The target is a DUF922 domain-containing protein from Flavobacteriaceae, and the sequence used here may cover just one domain of it.

Target sequence: MKYTYILVVCFLISSFISEEEKIPWSEDYQLTWADFKSPRSNGSGFVASTSSGIAYSYSSFGDSNGNIEVNVKVTCNFYPNRSWYSKKDASDYILKHEQTHFDISELHARKFRKQIEETKFSDEMNSELETLFYKIDKERVDMQKKFDRESEHSKIPEKELEWENYIAQQLINYERWK

The site centres on a target strand running from Ile54 to Phe61, rich in serine and tyrosine. Nearby are a helix carrying Asn126, Glu130, Phe133 and Tyr134, and a loop carrying Glu19 and Lys22. The binder is a 67-residue miniprotein.

Starting binder: MLREIPVSDELRALAERFGVSSIRAFEDVDSPRRTYVAYLERDDGTRLEIGFRDVDMLEVIRDHLAQ

Backbone model:
């Protein structure tokens, strides 16, 4: 009887696993501190941490006549359960810094969409997309790090404003791939 | 290298609503990230390949089948 119940419990537990909460980037939505839901502040000296990134999928449809239709979807997501803040130290100024991290991820989602549009994929499309993704994601991570380094994690207001304006302009330049 | 992974009853039921008679899902074990591919066959013999990264499998399959 124990083994039968163990098997049923494992099946039911697997059936209750839901998709992780995510917020897709949108021109009409700005993050709020309520979106930062991770219980772990870690006492690191940082006021907040944004977790965001790029996800993609593709489909390839072939008919019996050899016609192939390809569709690629790219999303930029913020992950509330991976993102945290210090309630004591949070401010609108710091929230804008975290929003800029999310905007940097969106910029690279647009760059990825542009490179996808400019690429002729072969029957090795899975591998080719992964290669493009790694290149773009490395660039995204590098820019995220540069932003924090130059602003000293929000400690240099002039650099904060410079980066905010730069990313806003870059999103405009990539508006076609929103 | 592709390793076959389970397809849930929920996903099979969703796929059947879109006329899919066969679905097999695989993980790319050589990828350092969550890269997957699914091969689907519709009742009319149409074959589909759906690949994805860092997206939930049920969401992805629904999105691509519903278009």
């Amino acid at each position: 009887m124990k083994y039968t119940y163990i098997l049923v419990v494992c099946f039911l537990i697997s059936s209750f696993i839901s998709e992780e909460e995510k917020i897709p980037w949108s021109e009409d939505y700005q993050l709020t501190w309520a979106d930062f839901k991770s219980p772990r502040s870690n006492g690191s000296g940082f006021v907040a941490s944004t977790s965001s990134g790029i996800a993609y999928s593709y489909s390839s449809f072939g008919d019996s006549n050899g016609n192939i239709e390809v569709n690629v979807k790219v999303t930029c997501n913020f992950y509330p359960n991976r993102s945290w803040y210090s309630k004591k130290d949070a401010s609108d100024y710091i929230l804008k810094h975290e929003q800029t991290h999310f905007d940097i991820s969106e910029l690279h989602a647009r760059k990825f969409r542009k490179q996808i549009e400019e690429t002729k994929f072969s029957d090795e499309m899975n591998s080719e997309l992964e290669t493009l993704f790694y290149k773009i994601d490395k660039e995204r991570v590098d820019m995220q790090k540069k932003f924090d380094r130059e602003s000293e994690h929000s400690k240099i207001p002039e650099k904060e404003l410079e980066w905010e304006n730069y990313i806003a302009q870059q999103l405009i330049n990539y508006e076609r791939w929103k | 290298m592709l390793r076959e992974i389970p397809v849930s009853d929920e996903l099979r039921a969703l796929a059947e609503r879109f006329g899919v008679s066969s679905i097999r899902a695989f993980e790319d074990v050589d990828s350092p990230r969550r890269t997957y591919v699914a091969y689907l066959e519709r009742d009319d013999g149409t074959r589909l390949e759906i690949g994805f990264r860092d997206v939930d499998m049920l969401e992805v399959i629904r999105d691509h089948l519903a278009q």

Every structure and effect below comes from comparing computer predictions of the complex, and none from measurement. Each step makes substitutions in the binder and is judged against the parent sequence, meaning the best design up to that point.

## Step 1: positions 2 and 49

Q: What does Leu2Tyr + Glu49Gln do to the starting binder?

A: Predicted binding is reduced. In the parent, Leu2 on the first strand has no stable contact with the target. Glu49, on the fourth, hydrogen-bonds to and rests against the target's Tyr58, and pairs backbones with its Ser60. Glutamine keeps that shape without the charge, but the variant cannot be placed reliably, so neither substitution can be singled out.

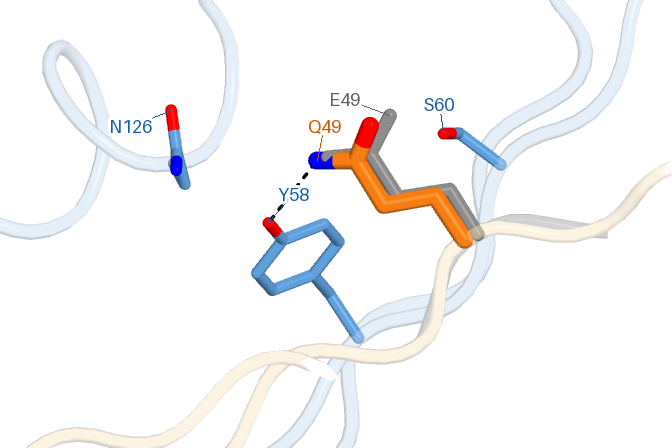
Glu49Gln near the target's Tyr58, Ser60 and Asn126, with the old side chain in gray, the new one in orange and target residues in blue. Each close-up shows one of several predicted models, with close polar atoms joined by dashes; a bond that most other predictions lack is treated as absent in the text.

## Step 2: positions 2, 31 and 64

Q: How does Leu2Tyr + Ser31Glu + His64Trp fare?

A: It ranks far higher and becomes the parent sequence. The binder's Tyr2 hydrogen-bonds to the target's Asn126, which a leucine side chain cannot do. In a binder loop, Ser31 only grazes the target's Glu130 and Tyr134, while the longer Glu31 lies against Tyr134 and hydrogen-bonds to it.

On the binder's second helix, Trp64 keeps histidine's hydrogen bond to the target's Ser57, drops the one to Ser59, and sets a broader ring against Tyr58, Ser59, Asn71 and Lys73. The binder's Ile50 and Phe52 lose some packing. The new links to the target helix may outweigh these losses, though the credit belongs to the whole set.

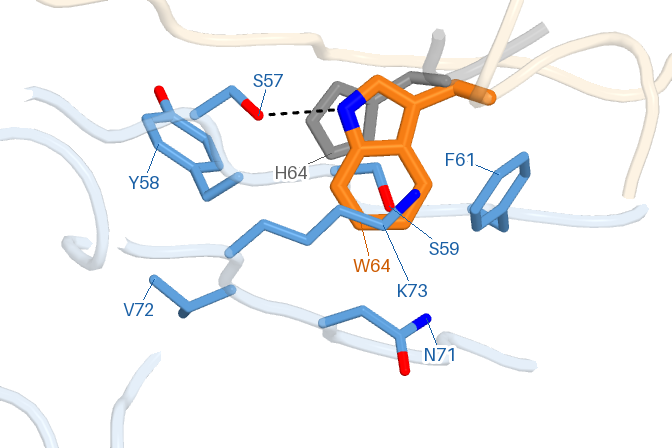
His64Trp among the target's Ser57, Tyr58, Ser59, Asn71 and Lys73.

## Step 3: positions 37 and 50

Q: What happens with Val37Ile + Ile50Lys?

A: Predicted affinity increases, and both substitutions are carried forward. On the binder's third strand, Val37 just brushes the target's Tyr58, whereas isoleucine, one carbon larger, packs against its Asn126. On the fourth strand, Lys50 turns a glancing contact with the target's Ser59 into packing and a hydrogen bond. A long side chain with a polar tip plausibly suits this serine-rich surface. The pair wins despite lost contacts at the binder's Glu31, Arg47 and Val60.

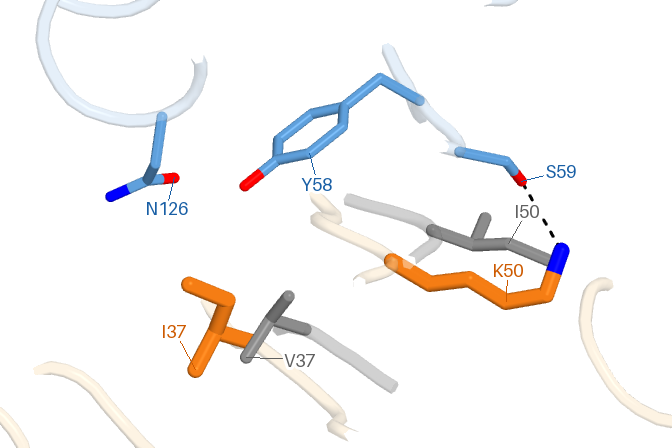
Ile50Lys and Val37Ile with the target's Tyr58, Ser59 and Asn126.

## Step 4: positions 36 and 37

Q: Where does Tyr36Ile + Ile37Tyr rank?

A: Far lower than the parent sequence. The binder's Tyr36 has no lasting target contact, while Ile37 sits against the target's Asn126. A tyrosine ring may be too bulky for that spot, but the swap yields no trustworthy complex in which to check.

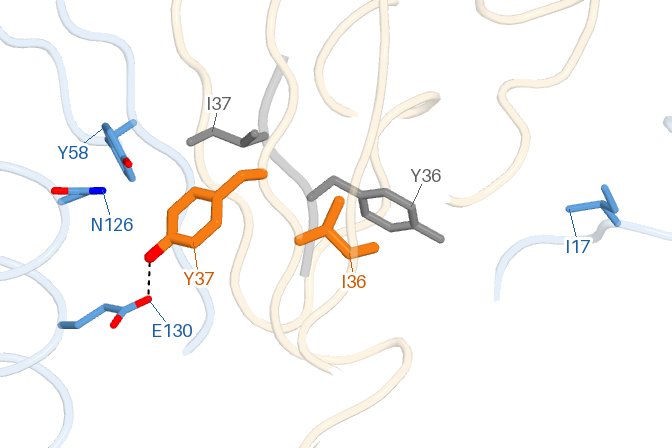
Ile37Tyr and Tyr36Ile with the target's Ile17, Tyr58, Asn126 and Glu130.

## Step 5: position 48

Q: What is the effect of Leu48Lys alone?

A: Predicted binding is sharply reduced. Leu48, on the binder's fourth strand, only skims the target's Ser60 and Phe61, yet with lysine there the binder has no dependable placement. A charge may be unwelcome near the phenylalanine ring, or the leucine may help hold the binder's own fold together.

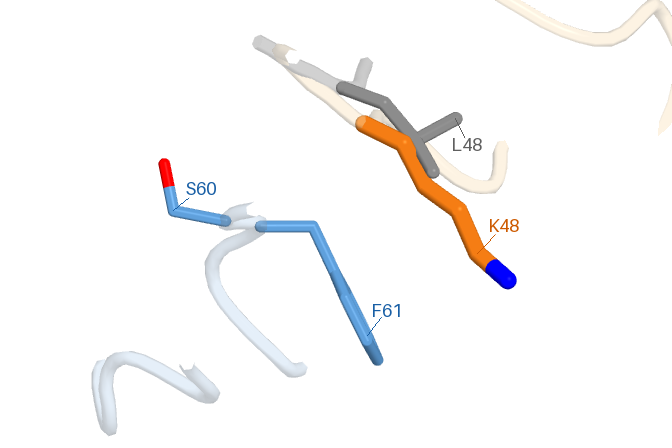
Leu48Lys, laid onto the parent's pose, beside the target's Ser60 and Phe61.

## Step 6: positions 9, 50 and 56

Q: How does Asp9Trp + Lys50Thr + Asp56Asn compare?

A: It underperforms badly in silico. Position 9, on the binder's first helix, has no regular target contact with either residue. Loop position 56 shifts from grazing the target's Lys22 to grazing its Glu19. The short Thr50 still packs against the target's Ser59, but hydrogen-bonds to the backbone of Tyr58 instead. Losing lysine's bond to Ser59 may matter, although the binder's Arg47 and Leu48 gain contacts, and the interface does not account for so large a drop.

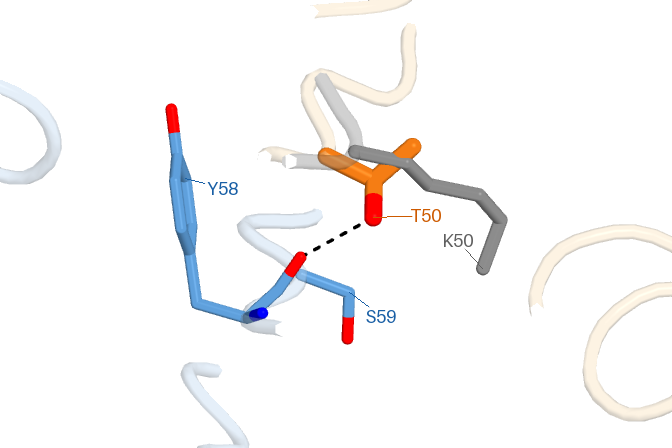
Lys50Thr next to the target's Tyr58 and Ser59.

## Step 7: positions 6, 49 and 58

Q: What comes of Pro6Ile + Glu49Pro + Leu58Met?

A: Predicted affinity decreases steeply, and no reliable complex emerges. The binder's Pro6, in a loop, and Leu58, in the second helix, make no consistent target contact. Glu49Pro is the natural suspect. Proline lacks a backbone amide hydrogen and distorts strands, so it would likely disrupt pairing with the target's Ser60, besides giving up the bond to its Tyr58.

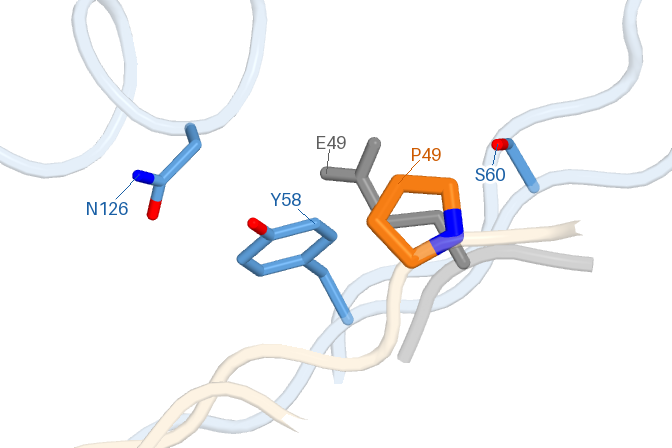
Glu49Pro near the target's Tyr58, Ser60 and Asn126.

## Step 8: position 2

Q: What does Tyr2Ile do on its own?

A: The variant ranks much lower. In the current parent, Tyr2 only lightly touches the target's Asn126 and Glu130, yet isoleucine leaves the binder's placement uncertain. Tyrosine's reach and hydroxyl probably suit this polar patch better than a short hydrocarbon does. This single substitution shows that Tyr2 matters more than its faint contacts suggest.

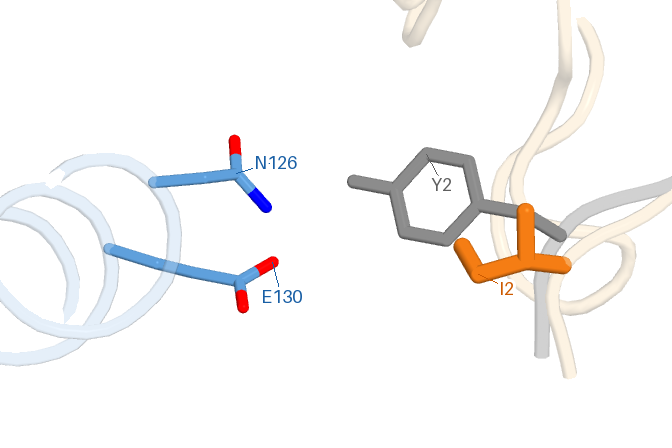
Tyr2Ile, overlaid on the parent's pose, with the target's Asn126 and Glu130.

## Step 9: positions 2 and 57

Q: And Tyr2Arg + Met57Arg?

A: Predicted binding is greatly reduced. Arginine at binder position 2 could in principle pair with the target's Glu130, but no credible complex forms. Length and hydrogen-bonding ability may not be enough to replace the tyrosine ring. Met57, on the binder's second helix, has no persistent target contact, though changing it could also contribute.

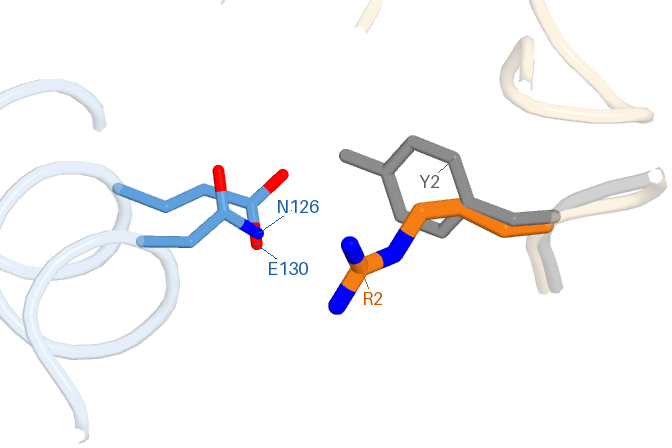
Tyr2Arg, superimposed on the parent's pose, with the target's Asn126 and Glu130.

## Step 10: positions 36 and 54

Q: How does the binder respond to Tyr36Arg + Asp54Ile?

A: It underperforms by a wide margin in silico, with no well-defined position on the target. In the parent, Tyr36 has no stable target contact, while Asp54 lies against the target's Ala55 from the loop after the binder's fourth strand. Aspartate often stabilizes turns, and a branched isoleucine may bend this one differently.

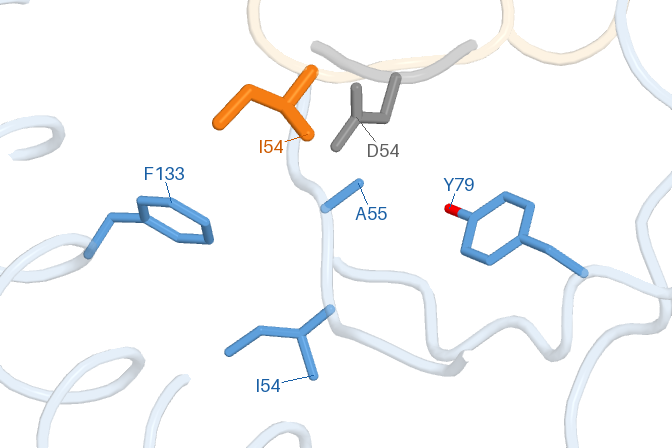
Asp54Ile with the target's Ile54, Ala55, Tyr79 and Phe133.

## Step 11: positions 46 and 54

Q: What about Thr46Gly + Asp54Gln?

A: Predicted affinity decreases heavily, and the complex is again uncertain. The binder's Thr46 rests on the target's Phe61, and glycine removes that side chain while probably loosening the fourth strand. Glutamine keeps position 54 polar beside the target's Ala55, but is longer than aspartate and uncharged. Either change could be responsible.

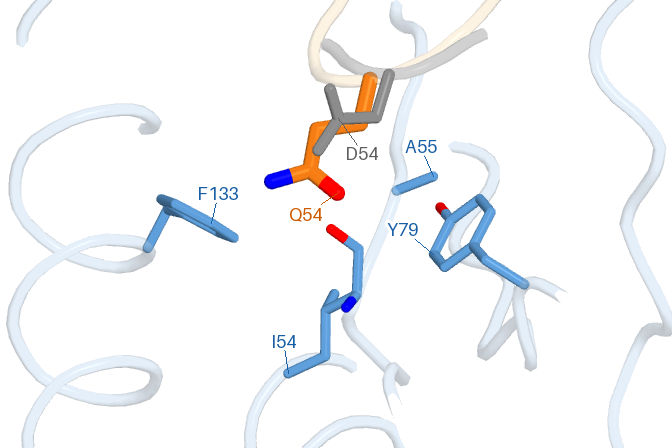
Asp54Gln, placed on the parent's pose, with the target's Ile54, Ala55, Tyr79 and Phe133.

## Step 12: position 60

Q: What difference does Val60Ala make?

A: Predicted binding is essentially unchanged, so the parent stays. Val60, on the binder's second helix, only brushes the target's Ser57, and the smaller alanine loses that touch. The binder's Phe52 now packs against Ser57, while its Val55 slips off the target's Ala55. These small shifts appear to cancel.

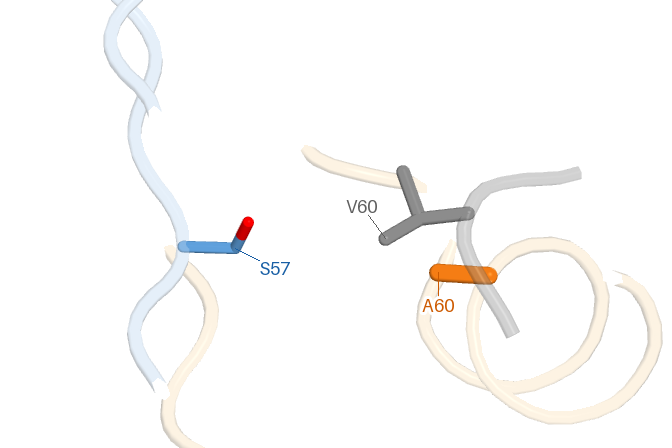
Val60Ala beside the target's Ser57.

## Step 13: positions 33 and 36

Q: How does Arg33Leu + Tyr36Arg perform?

A: It ranks about level with the parent and is not kept. Neither binder position, 33 in a loop or 36 on the third strand, holds a target contact before or after. The binder's Tyr2 gains a hydrogen bond to the target's Glu130, and its Glu31 no longer sits close to that like charge, without clear benefit. Since Tyr36Arg is tolerated here, Asp54Ile becomes the likelier cause of the drop in step 10.

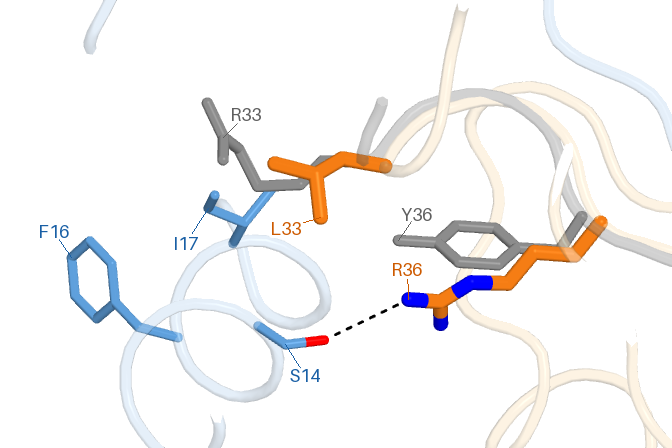
Arg33Leu and Tyr36Arg with the target's Ser14, Phe16 and Ile17.

## Step 14: position 48

Q: What does Leu48Ile change?

A: It outperforms the parent in silico and takes its place. Like leucine, Ile48 only skims the target's Ser60 and Phe61, so contacts do not explain the gain. Isoleucine branches next to the backbone and favors strands, which may steady the binder's pairing edge. It also stays hydrophobic, unlike the lysine of step 5.

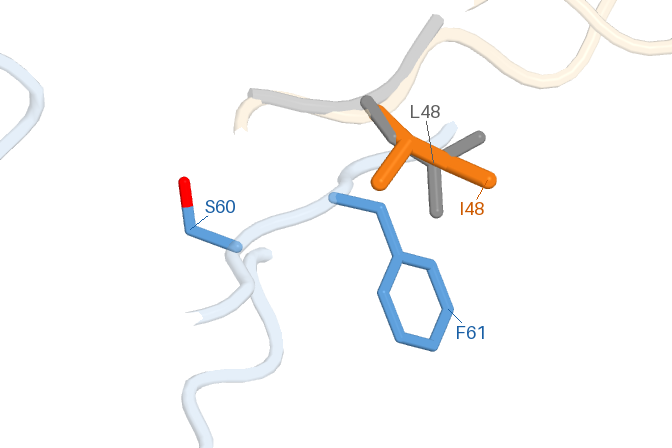
Leu48Ile beside the target's Ser60 and Phe61.

## Step 15: positions 49, 54 and 66

Q: Where does Glu49Gln + Asp54Leu + Ala66Ser land?

A: It ranks far lower. The binder's Gln49 keeps glutamate's contacts with the target's Tyr58 and Ser60, Leu54 still lies against the target's Ala55, and helix position 66 remains out of contact. The binder's Arg53 even gains a hydrogen bond to the target's Tyr56 and a salt bridge to its Glu130. The contacts leave the loss unexplained, but every variant replacing Glu49 or Asp54 has fallen behind, always with other substitutions present.

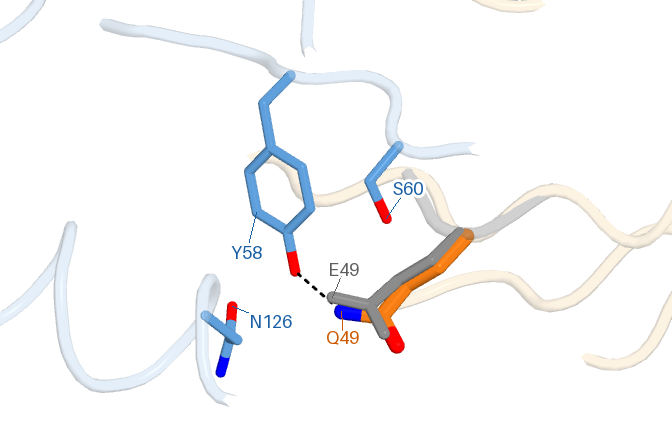
Glu49Gln with the target's Tyr58, Ser60 and Asn126.

## Step 16: positions 51, 55 and 56

Q: What follows from Gly51Tyr + Val55Ala + Asp56Phe?

A: Predicted binding is strongly reduced, with no convincing placement of the binder. Gly51 pairs backbones with the target's Tyr58, and a large ring there may crowd the strands apart. In the following binder loop, alanine would trim Val55's packing against the target's Ala55 and Tyr56. Phenylalanine removes Asp56's like charge near the target's Glu19, but puts a greasy ring beside a charged loop. Their separate effects are unknown.

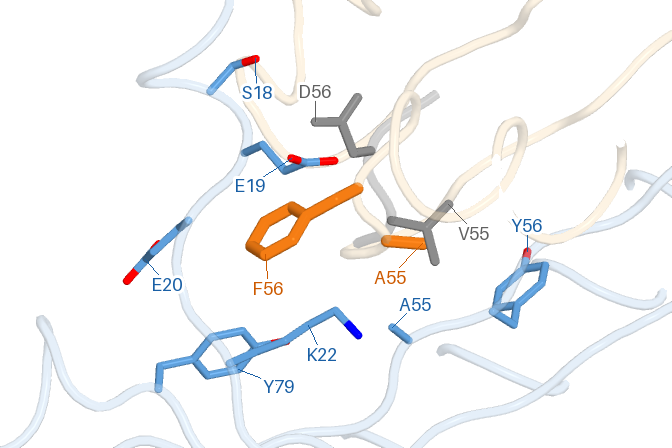
Asp56Phe and Val55Ala with the target's Glu19, Lys22, Ala55 and Tyr56.

## What this target wants

The best design is the one from step 14, carrying Leu2Tyr + Ser31Glu + Val37Ile + Leu48Ile + Ile50Lys + His64Trp. It ranks far higher than the starting binder, and its interface is predicted with confidence.

Final binder: MYREIPVSDELRALAERFGVSSIRAFEDVDEPRRTYIAYLERDDGTRIEKGFRDVDMLEVIRDWLAQ

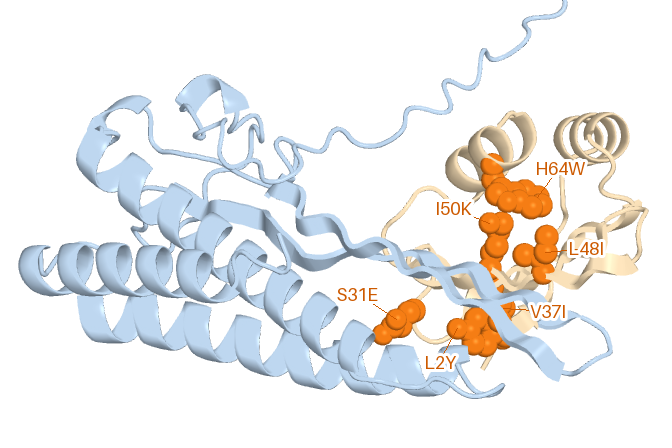
The final complex, with the target in pale blue, the binder in pale orange and side chains that differ from the start as orange spheres.

Above all, the predictions favor a binder strand paired with the target's. The binder's Glu49, Gly51 and Arg53 make backbone hydrogen bonds to the target's Ser60, Tyr58 and Tyr56, and Arg53 also reaches its Phe133 and Tyr134. Along this binder strand, the preferred choices are a branched hydrophobic residue at 48, glutamate at 49, long and polar lysine at 50, and glycine at 51. The binder's Phe52, Asp54 and Val55 pack against the target's Ala55 to Ser57.

Toward the target helix, the predictions favor tyrosine at binder position 2 and compact isoleucine at 37, both meeting Asn126, and glutamate at 31 to hydrogen-bond with Tyr134. The binder's Trp64 belongs to a winning set, but is never tested alone and is not among the final design's main contacts.

The clearest things to avoid in the binder are lysine at 48 and isoleucine at 2. Proline at 49, bulky rings at 37 or 51 and replacements for Asp54 also look risky, though that evidence comes from combined substitutions. Binder positions 33, 36 and 60 appear more forgiving, at least for the residues tried.